Engineer: The target is a macrophage migration inhibitory factor family protein from Marinomonas, with this sequence: MFRIRVRGLPFEDLEFLSERLIRKLASLTDLPASLFTLEYEKSIYLSVAGASSGFPYFEISWLNSSPQLKPKIATSIEELVRTAVEPQQEIVVVFHDIDEQNYFKNGKHV

The starting nanobody, numbered sequentially along its chain, is: QVQLVESGGGLVQVGGSLRLSCVVSGSISSNSAFGWYRQAPGKRREMVADIFANGDADYAGSVKGRFTISRDNAKKTSYLQMNNVKPEDTGVYYCRLLNRGTYWGQGTQVTVSS

The two are predicted to dock like this:
Amino acid sequence: MFRIRVRGLPFEDLEFLSERLIRKLASLTDLPASLFTLEYEKSIYLSVAGASSGFPYFEISWLNSSPQLKPKIATSIEELVRTAVEPQQEIVVVFHDIDEQNYFKNGKHV
Amino acid sequence: QVQLVESGGGLVQVGGSLRLSCVVSGSISSNSAFGWYRQAPGKRREMVADIFANGDADYAGSVKGRFTISRDNAKKTSYLQMNNVKPEDTGVYYCRLLNRGTYWGQGTQVTVSS
Repeated sequence: MFRIRVRGLPFEDLEFLSERLIRKLASLTDLPASLFTLEYEKSIYLSVAGASSGFPYFEISWLNSSPQLKPKIATSIEELVRTAVEPQQEIVVVFHDIDEQNYFKNGKHV
Repeated sequence: QVQLVESGGGLVQVGGSLRLSCVVSGSISSNSAFGWYRQAPGKRREMVADIFANGDADYAGSVKGRFTISRDNAKKTSYLQMNNVKPEDTGVYYCRLLNRGTYWGQGTQVTVSS
């Protein structure tokens, strides 16, 4: 299980990048592409000055993660997303490691 | 200051061929990507094909096997070769460039006649 939740990027841009993103990450992790889910989340970013455009924010939930791969995953996401955004735009990637004991599918451990 | 100019649209008979071009003015990054989209009257714009700088290409199911996307990095140009065209291919074709930002051309009309 490798779940990617994305905010702060227009749907059409994420859709354009989606297949290549999944293929790249599956190759890096040596996991089948079927284990990957990519979710678009529409969001409104707020600050002390009111509404803002926000920034691309990638939240990755990863079952039995390989911490040594995290830098390469983060840079690969940045490289692909940078094609769609301005050079100065922040791109944030956050990892949530999931232990096997905390993951149930259809009421059972996987 | 990146601009895209499409050309090559026009009238084509069913079963015929047409080649569209999209020329970029300005800087283009080494990891840029081109996309071709089309919009028929009364319909939303849809993806037709895309191609990344390394030559990886993808196609909508409705055009796979009939259309070919390519790019010439030295000329900063993408091509869409449309073969065996059908009436449903009629529409305005737009070039899209992902190049540290998203850029769109103004479109070129393709009309397929019987």

Analyst: All structures and changes in binding here are predictions, not measurements.

Engineer: What does the replacement L98T do in the binder's CDR3?

Analyst: The predicted effect is strongly negative, so the starting design remains the current lead. L98 rests against the target's F16, T83 and A84, while the variant has no reliable placement. Threonine is probably too short and polar to fill that largely hydrophobic patch.

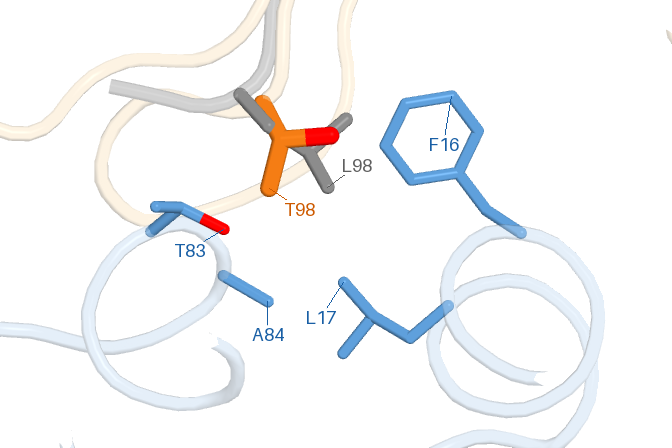
L98T beside target F16, L17, T83 and A84, with the old side chain gray, the new one orange and target residues blue. The close-ups each come from a single predicted structure, whose polar contacts are dashed; the text goes by what most predictions agree on, which may be fewer bonds.

Engineer: And D50P, in CDR2?

Analyst: The predicted effect is neutral, and the current lead stays. Proline touches the target's F16 as aspartate does, suggesting the charge is dispensable. Binder Y37 and M47 gain contacts, but binder D56 loses its salt bridge to target R23.

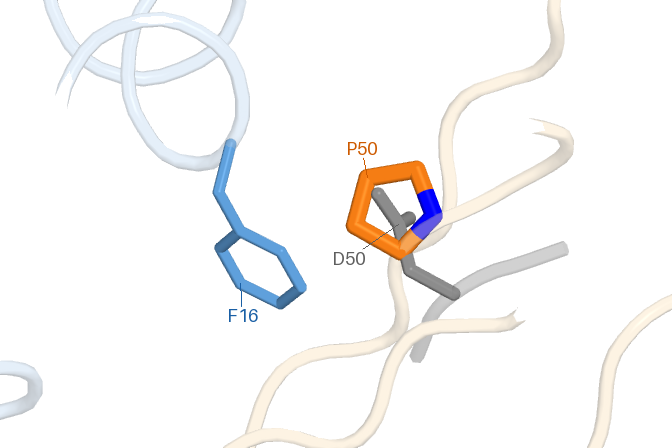
D50P beside target F16.

Engineer: What if L98T comes with D56S in CDR2?

Analyst: The pair has a strongly negative predicted effect and is dropped. No dependable pose emerges. Serine cannot reproduce D56's salt bridges to the target's R20 and R23, but L98T does similar damage alone, so the cost of D56S is unknown.

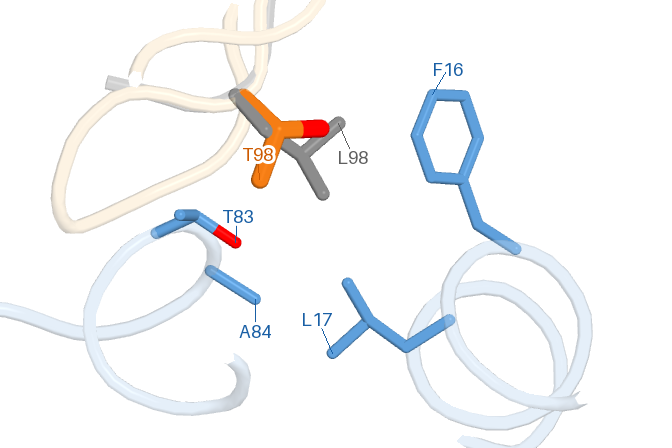
L98T overlaid on the earlier pose, with target F16, L17, T83 and A84.

Engineer: How about R96M and L98Y, both in CDR3?

Analyst: The predicted effect is negative, leaving the current lead in place. The variant's position is uncertain. Methionine lacks the charge for R96's salt bridge to target D13, and tyrosine may be too bulky for leucine's space. Either could be responsible.

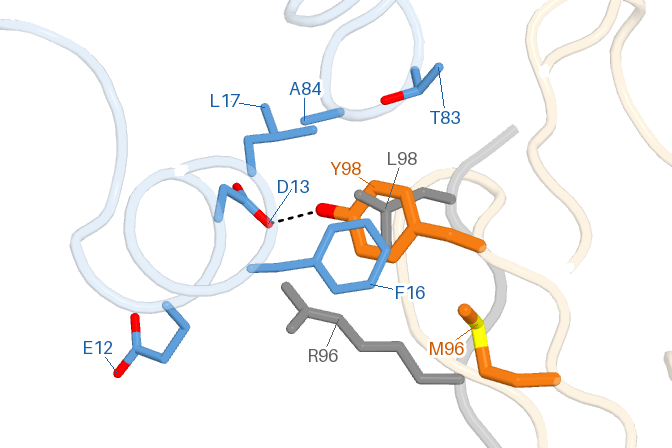
L98Y and R96M near target E12, D13, F16, L17, T83 and A84.

Engineer: What comes of F52L in CDR2 with T102S in CDR3?

Analyst: This step has a positive predicted effect and becomes the current lead. The binder shifts. F52 covers the target's F16, L17 and R20, whereas leucine reaches only R20, and position 102 trades a hydrogen bond to target D13 for one to E12. Binder A33 and R100 gain backbone bonds to target T83 and A84. The new seating may explain the benefit, but neither replacement is isolated.

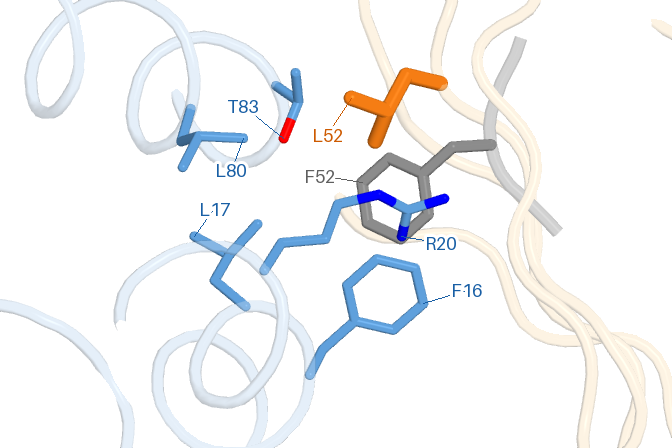
F52L with target F16, L17, R20, L80 and T83.

Engineer: Then what does L52W do at that CDR2 position?

Analyst: Its predicted effect is negative, so leucine stays. Tryptophan extends the contact from the target's R20 to F16, L17 and T83, but the backbone bonds just gained by binder A33 and R100 disappear, although R100 bonds to T83 instead. Broader packing may come at the expense of fit elsewhere.

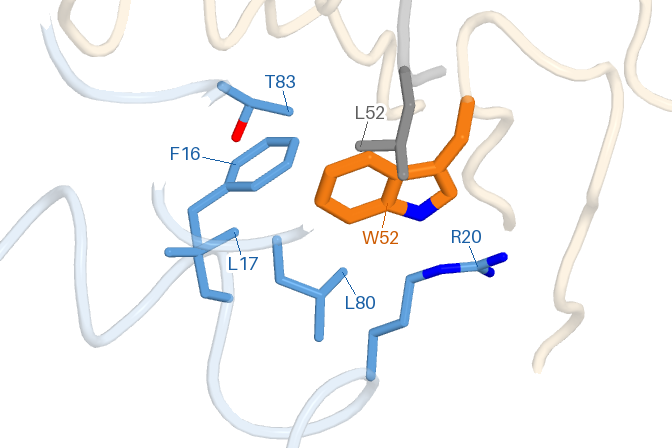
L52W with target F16, L17, R20, L80 and T83.

Engineer: And L52W together with R96K, N99S and R100Y in CDR3?

Analyst: The predicted effect is positive, and all four enter the current lead. The binder moves again, and W52 spans the target's F16, L17, R20, L80 and T83. K96 forms a salt bridge with target D13, where arginine bonded to E12's backbone. S99 and Y100 both make backbone hydrogen bonds to target T83. Y100 also lies against target R82 and P87, which suit a flat, uncharged ring. Tryptophan's value seems to depend on its CDR3 partners, whose individual shares are unknown.

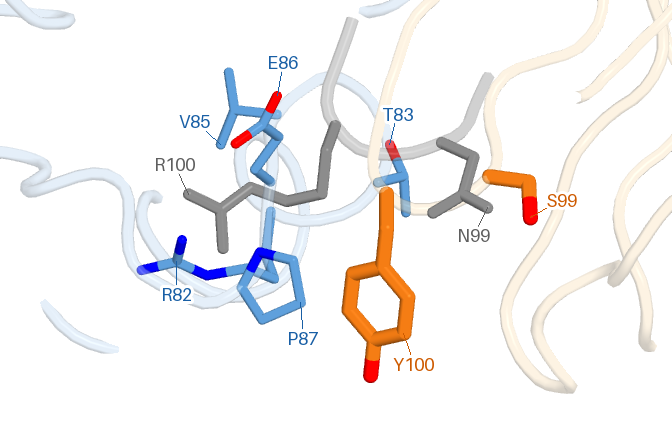
R100Y and N99S near target R82, T83, V85, E86 and P87, with the old binder overlaid on the new pose.

Engineer: What about G35F in CDR1 with S102F in CDR3?

Analyst: The predicted effect is strongly negative, and neither is kept. G35 only grazes the target's F16, and S102 now hydrogen-bonds to target D13. The variant has no trustworthy pose. Phenylalanine cannot supply serine's hydroxyl, and either ring might crowd the interface.

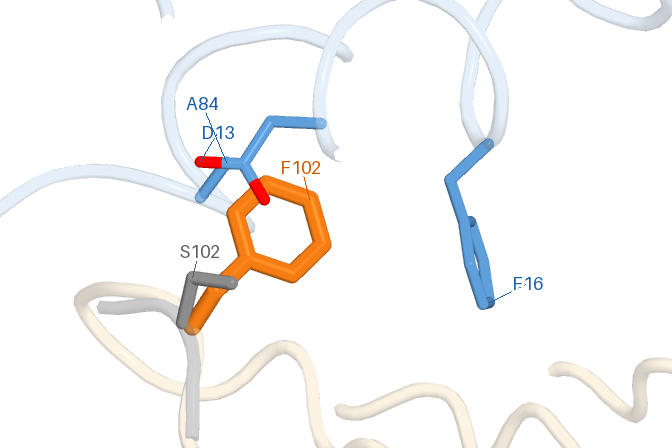
S102F overlaid on the earlier pose, with target D13, F16 and A84.

Engineer: How does N54D in CDR2 fare?

Analyst: It joins the current lead with a positive predicted effect. Asparagine has no lasting target contact, while the similarly sized aspartate forms a salt bridge with the target's R20. Binder D58 gives up its bridge to R20, and D56 gains one to R23. Extra negative charge appears to suit this pair of helix arginines.

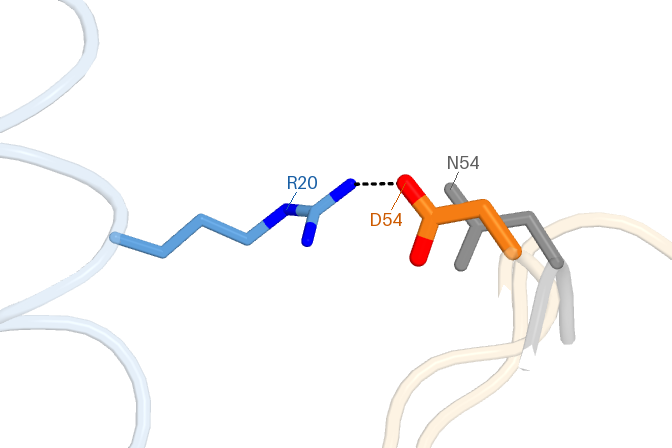
N54D beside target R20.

Engineer: What follows from D56L in CDR2 and S99L in CDR3?

Analyst: A negative predicted effect, so the current lead is unchanged. Leucine at 56 merely brushes the target's R20, losing the salt bridges to R20 and R23. L99 retains the backbone bond to target T83. The missing charge is the likelier cause, though the pairing leaves that unproven.

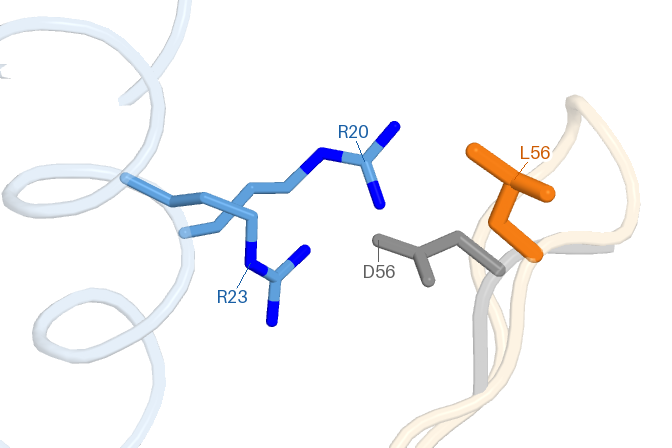
D56L with target R20 and R23.

Engineer: And D54W with D56W, both in CDR2?

Analyst: The predicted effect is strongly negative, and both aspartates stay. Their salt bridges to the target's R20 and R23 vanish. Tryptophan can stack against arginine, but W54 finds no stable contact and W56 hardly reaches R20. A new bridge from binder D50 to R20 apparently cannot compensate.

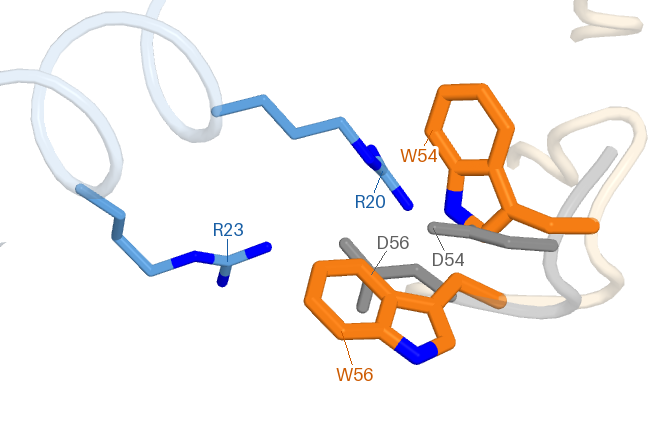
D56W and D54W with target R20 and R23.

Engineer: What does K96N do in CDR3?

Analyst: Its predicted effect is strongly negative, so lysine is retained. K96 pairs with the target's D13, bonds to E12's backbone and lies along F16. With asparagine, the complex cannot be placed reliably. Both reach and positive charge probably matter, and lysine and arginine each offer them.

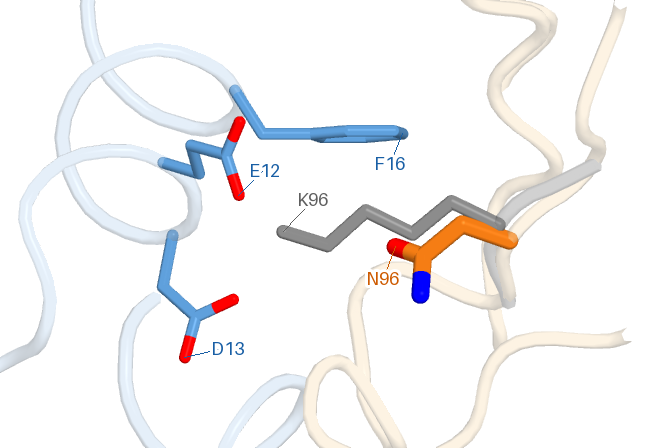
K96N overlaid on the earlier pose, with target E12, D13 and F16.

Engineer: How do F34L in CDR1 and D50N in CDR2 turn out?

Analyst: Together they have a positive predicted effect and give a new current lead. Position 34 scarcely touches the target's F16 either way. N50 keeps its packing against F16 and adds a hydrogen bond to that residue's backbone, which an amide can donate and a carboxylate cannot. Framework Y37 also gains packing and a hydrogen bond with target E12. The credit cannot be divided between the two replacements.

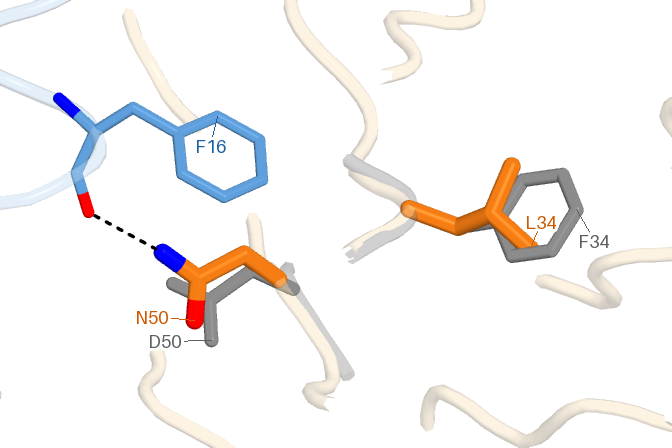
D50N and F34L with target F16.

Engineer: What about S99G in CDR3?

Analyst: The predicted effect is strongly negative, and serine stays. The backbone bond to the target's T83 gives way to one with D13 as the binder shifts. Framework Y37 loses its hold on target E12, and framework R44 its salt bridge to E15. Glycine's flexibility may unsettle the loop, since serine and leucine both keep the T83 bond.

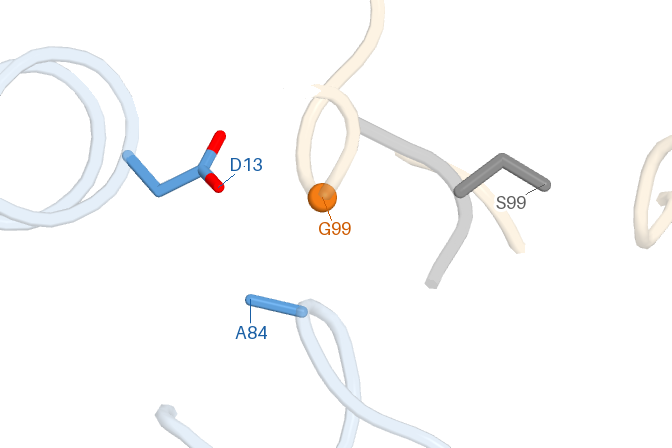
S99G near target D13 and A84, with the old binder overlaid on the new pose.

Engineer: And G35F in CDR1 with W52T in CDR2?

Analyst: That step is discarded, its predicted effect strongly negative. No convincing pose results. Threonine is too small to reproduce W52's coverage of the target's F16, L17, R20, L80 and T83. However, G35F also appears in an earlier variant that loses its pose, so crowding near F16 could contribute.

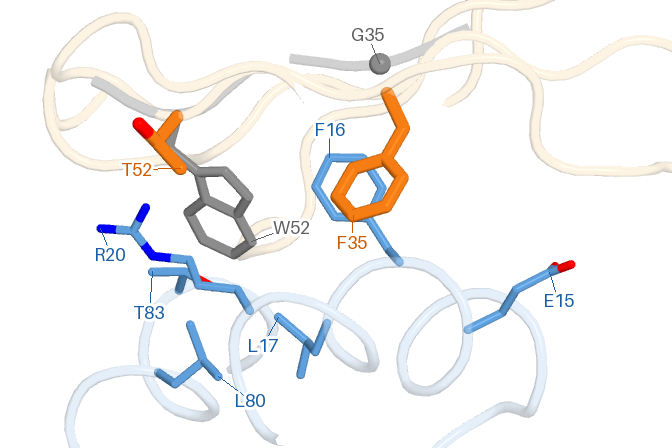
W52T and G35F overlaid on the earlier pose, with target E15, F16, L17, R20, L80 and T83.

Engineer: What happens with N50A in CDR2?

Analyst: The predicted effect is neutral, and the current lead keeps asparagine. Alanine still contacts the target's F16 but cannot bond to its backbone, while binder M47 gains contact with F16. That hydrogen bond therefore seems inessential and is a doubtful explanation for the earlier gain.

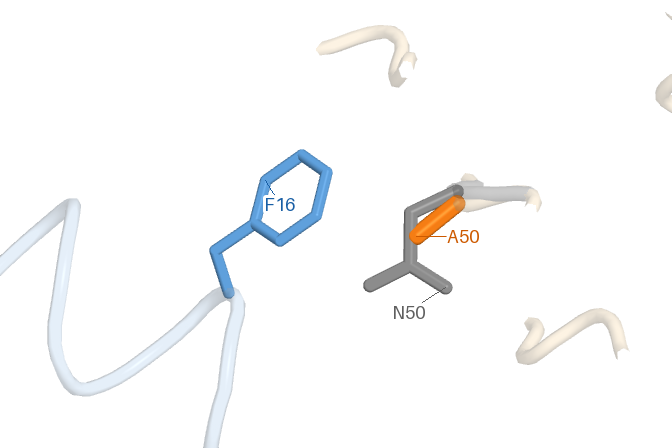
N50A beside target F16.

Engineer: How about Y100R and G101E in CDR3?

Analyst: The predicted effect is strongly negative, so neither carries forward. Both positions lose their backbone bonds to the target's T83. Arginine contacts target V85 and E86 instead of R82 and P87, and glutamate finds no steady partner. Earlier designs accommodate R100, which casts suspicion on losing glycine's conformational freedom, but G101E is not isolated.

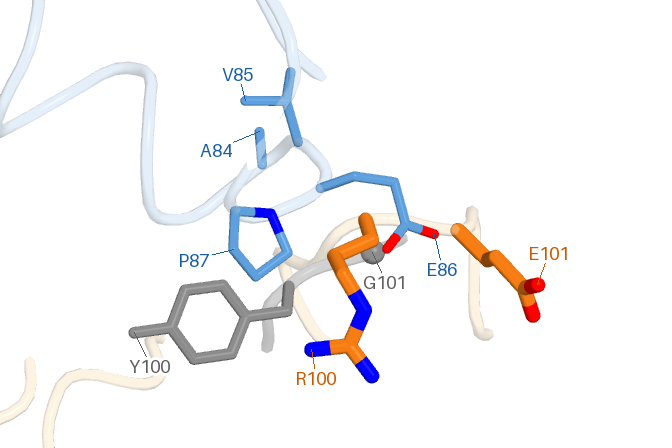
Y100R and G101E near target A84, V85, E86 and P87, with the old binder overlaid on the new pose.

Engineer: What do N31T in CDR1 and D58Y in CDR2 bring?

Analyst: The predicted effect is negligible, and the current lead stands. Position 31 just skims the target's T83 in both forms. Y58 removes the like-charge pairing with target E19, packs against E19 and R20, and hydrogen-bonds to R20. Positions 58 and 56 both lose salt bridges to target R23, so gains and losses may cancel.

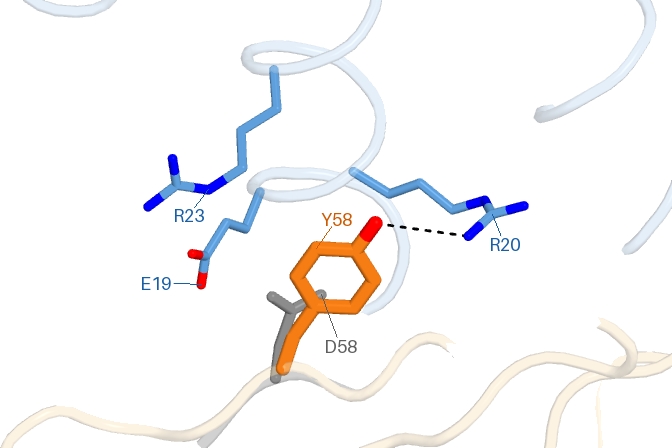
D58Y with target E19, R20 and R23.

Engineer: And D58N alone, at that CDR2 position?

Analyst: Again the predicted effect is neutral, and it is not adopted. Asparagine still packs against the target's E19 and turns the salt bridge with R23 into a hydrogen bond. Relief from E19's repulsion plausibly offsets the weaker attraction.

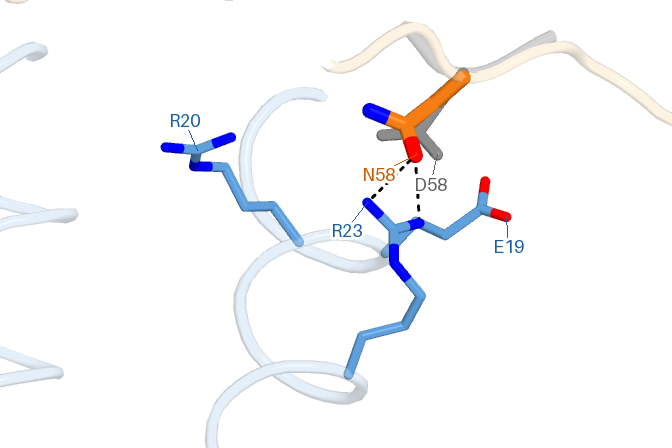
D58N with target E19, R20 and R23.

Engineer: Which design is best overall?

Analyst: The current lead, carrying F34L, D50N, F52W, N54D, R96K, N99S, R100Y and T102S. Its predicted binding is far better than the start's, and its interface is modelled with confidence. Its sequence is: QVQLVESGGGLVQVGGSLRLSCVVSGSISSNSALGWYRQAPGKRREMVANIWADGDADYAGSVKGRFTISRDNAKKTSYLQMNNVKPEDTGVYYCKLLSYGSYWGQGTQVTVSS

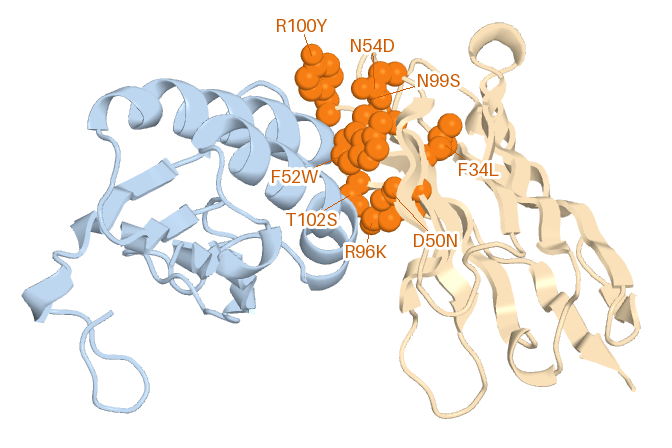
The final complex, with the target pale blue, the binder pale orange and side chains that differ from the start as orange spheres.

Engineer: What does this target want from a binder?

Analyst: The predictions favor hydrophobic cover over the target's F16, L17, T83 and A84, supplied by binder L98 and, given a compatible CDR3, W52. They also favor matching charges on either side: aspartates at binder 54 and 56 for target R20 and R23, and a long, positive side chain at 96 for target D13. Framework R44 and R45 pair with target E15 and E12.

The binder's S99, Y100 and G101 hold target T83 through backbone hydrogen bonds, with the tyrosine against R82 and P87, while S102 offers a hydroxyl to D13. Binder positions 50 and 58 look tolerant. The predictions argue against threonine at 98, asparagine at 96, glycine at 99 and hydrophobic replacements for the aspartates at 54 and 56. Large side chains at 35, 101 and 102 also look risky, though that evidence comes only from combined replacements.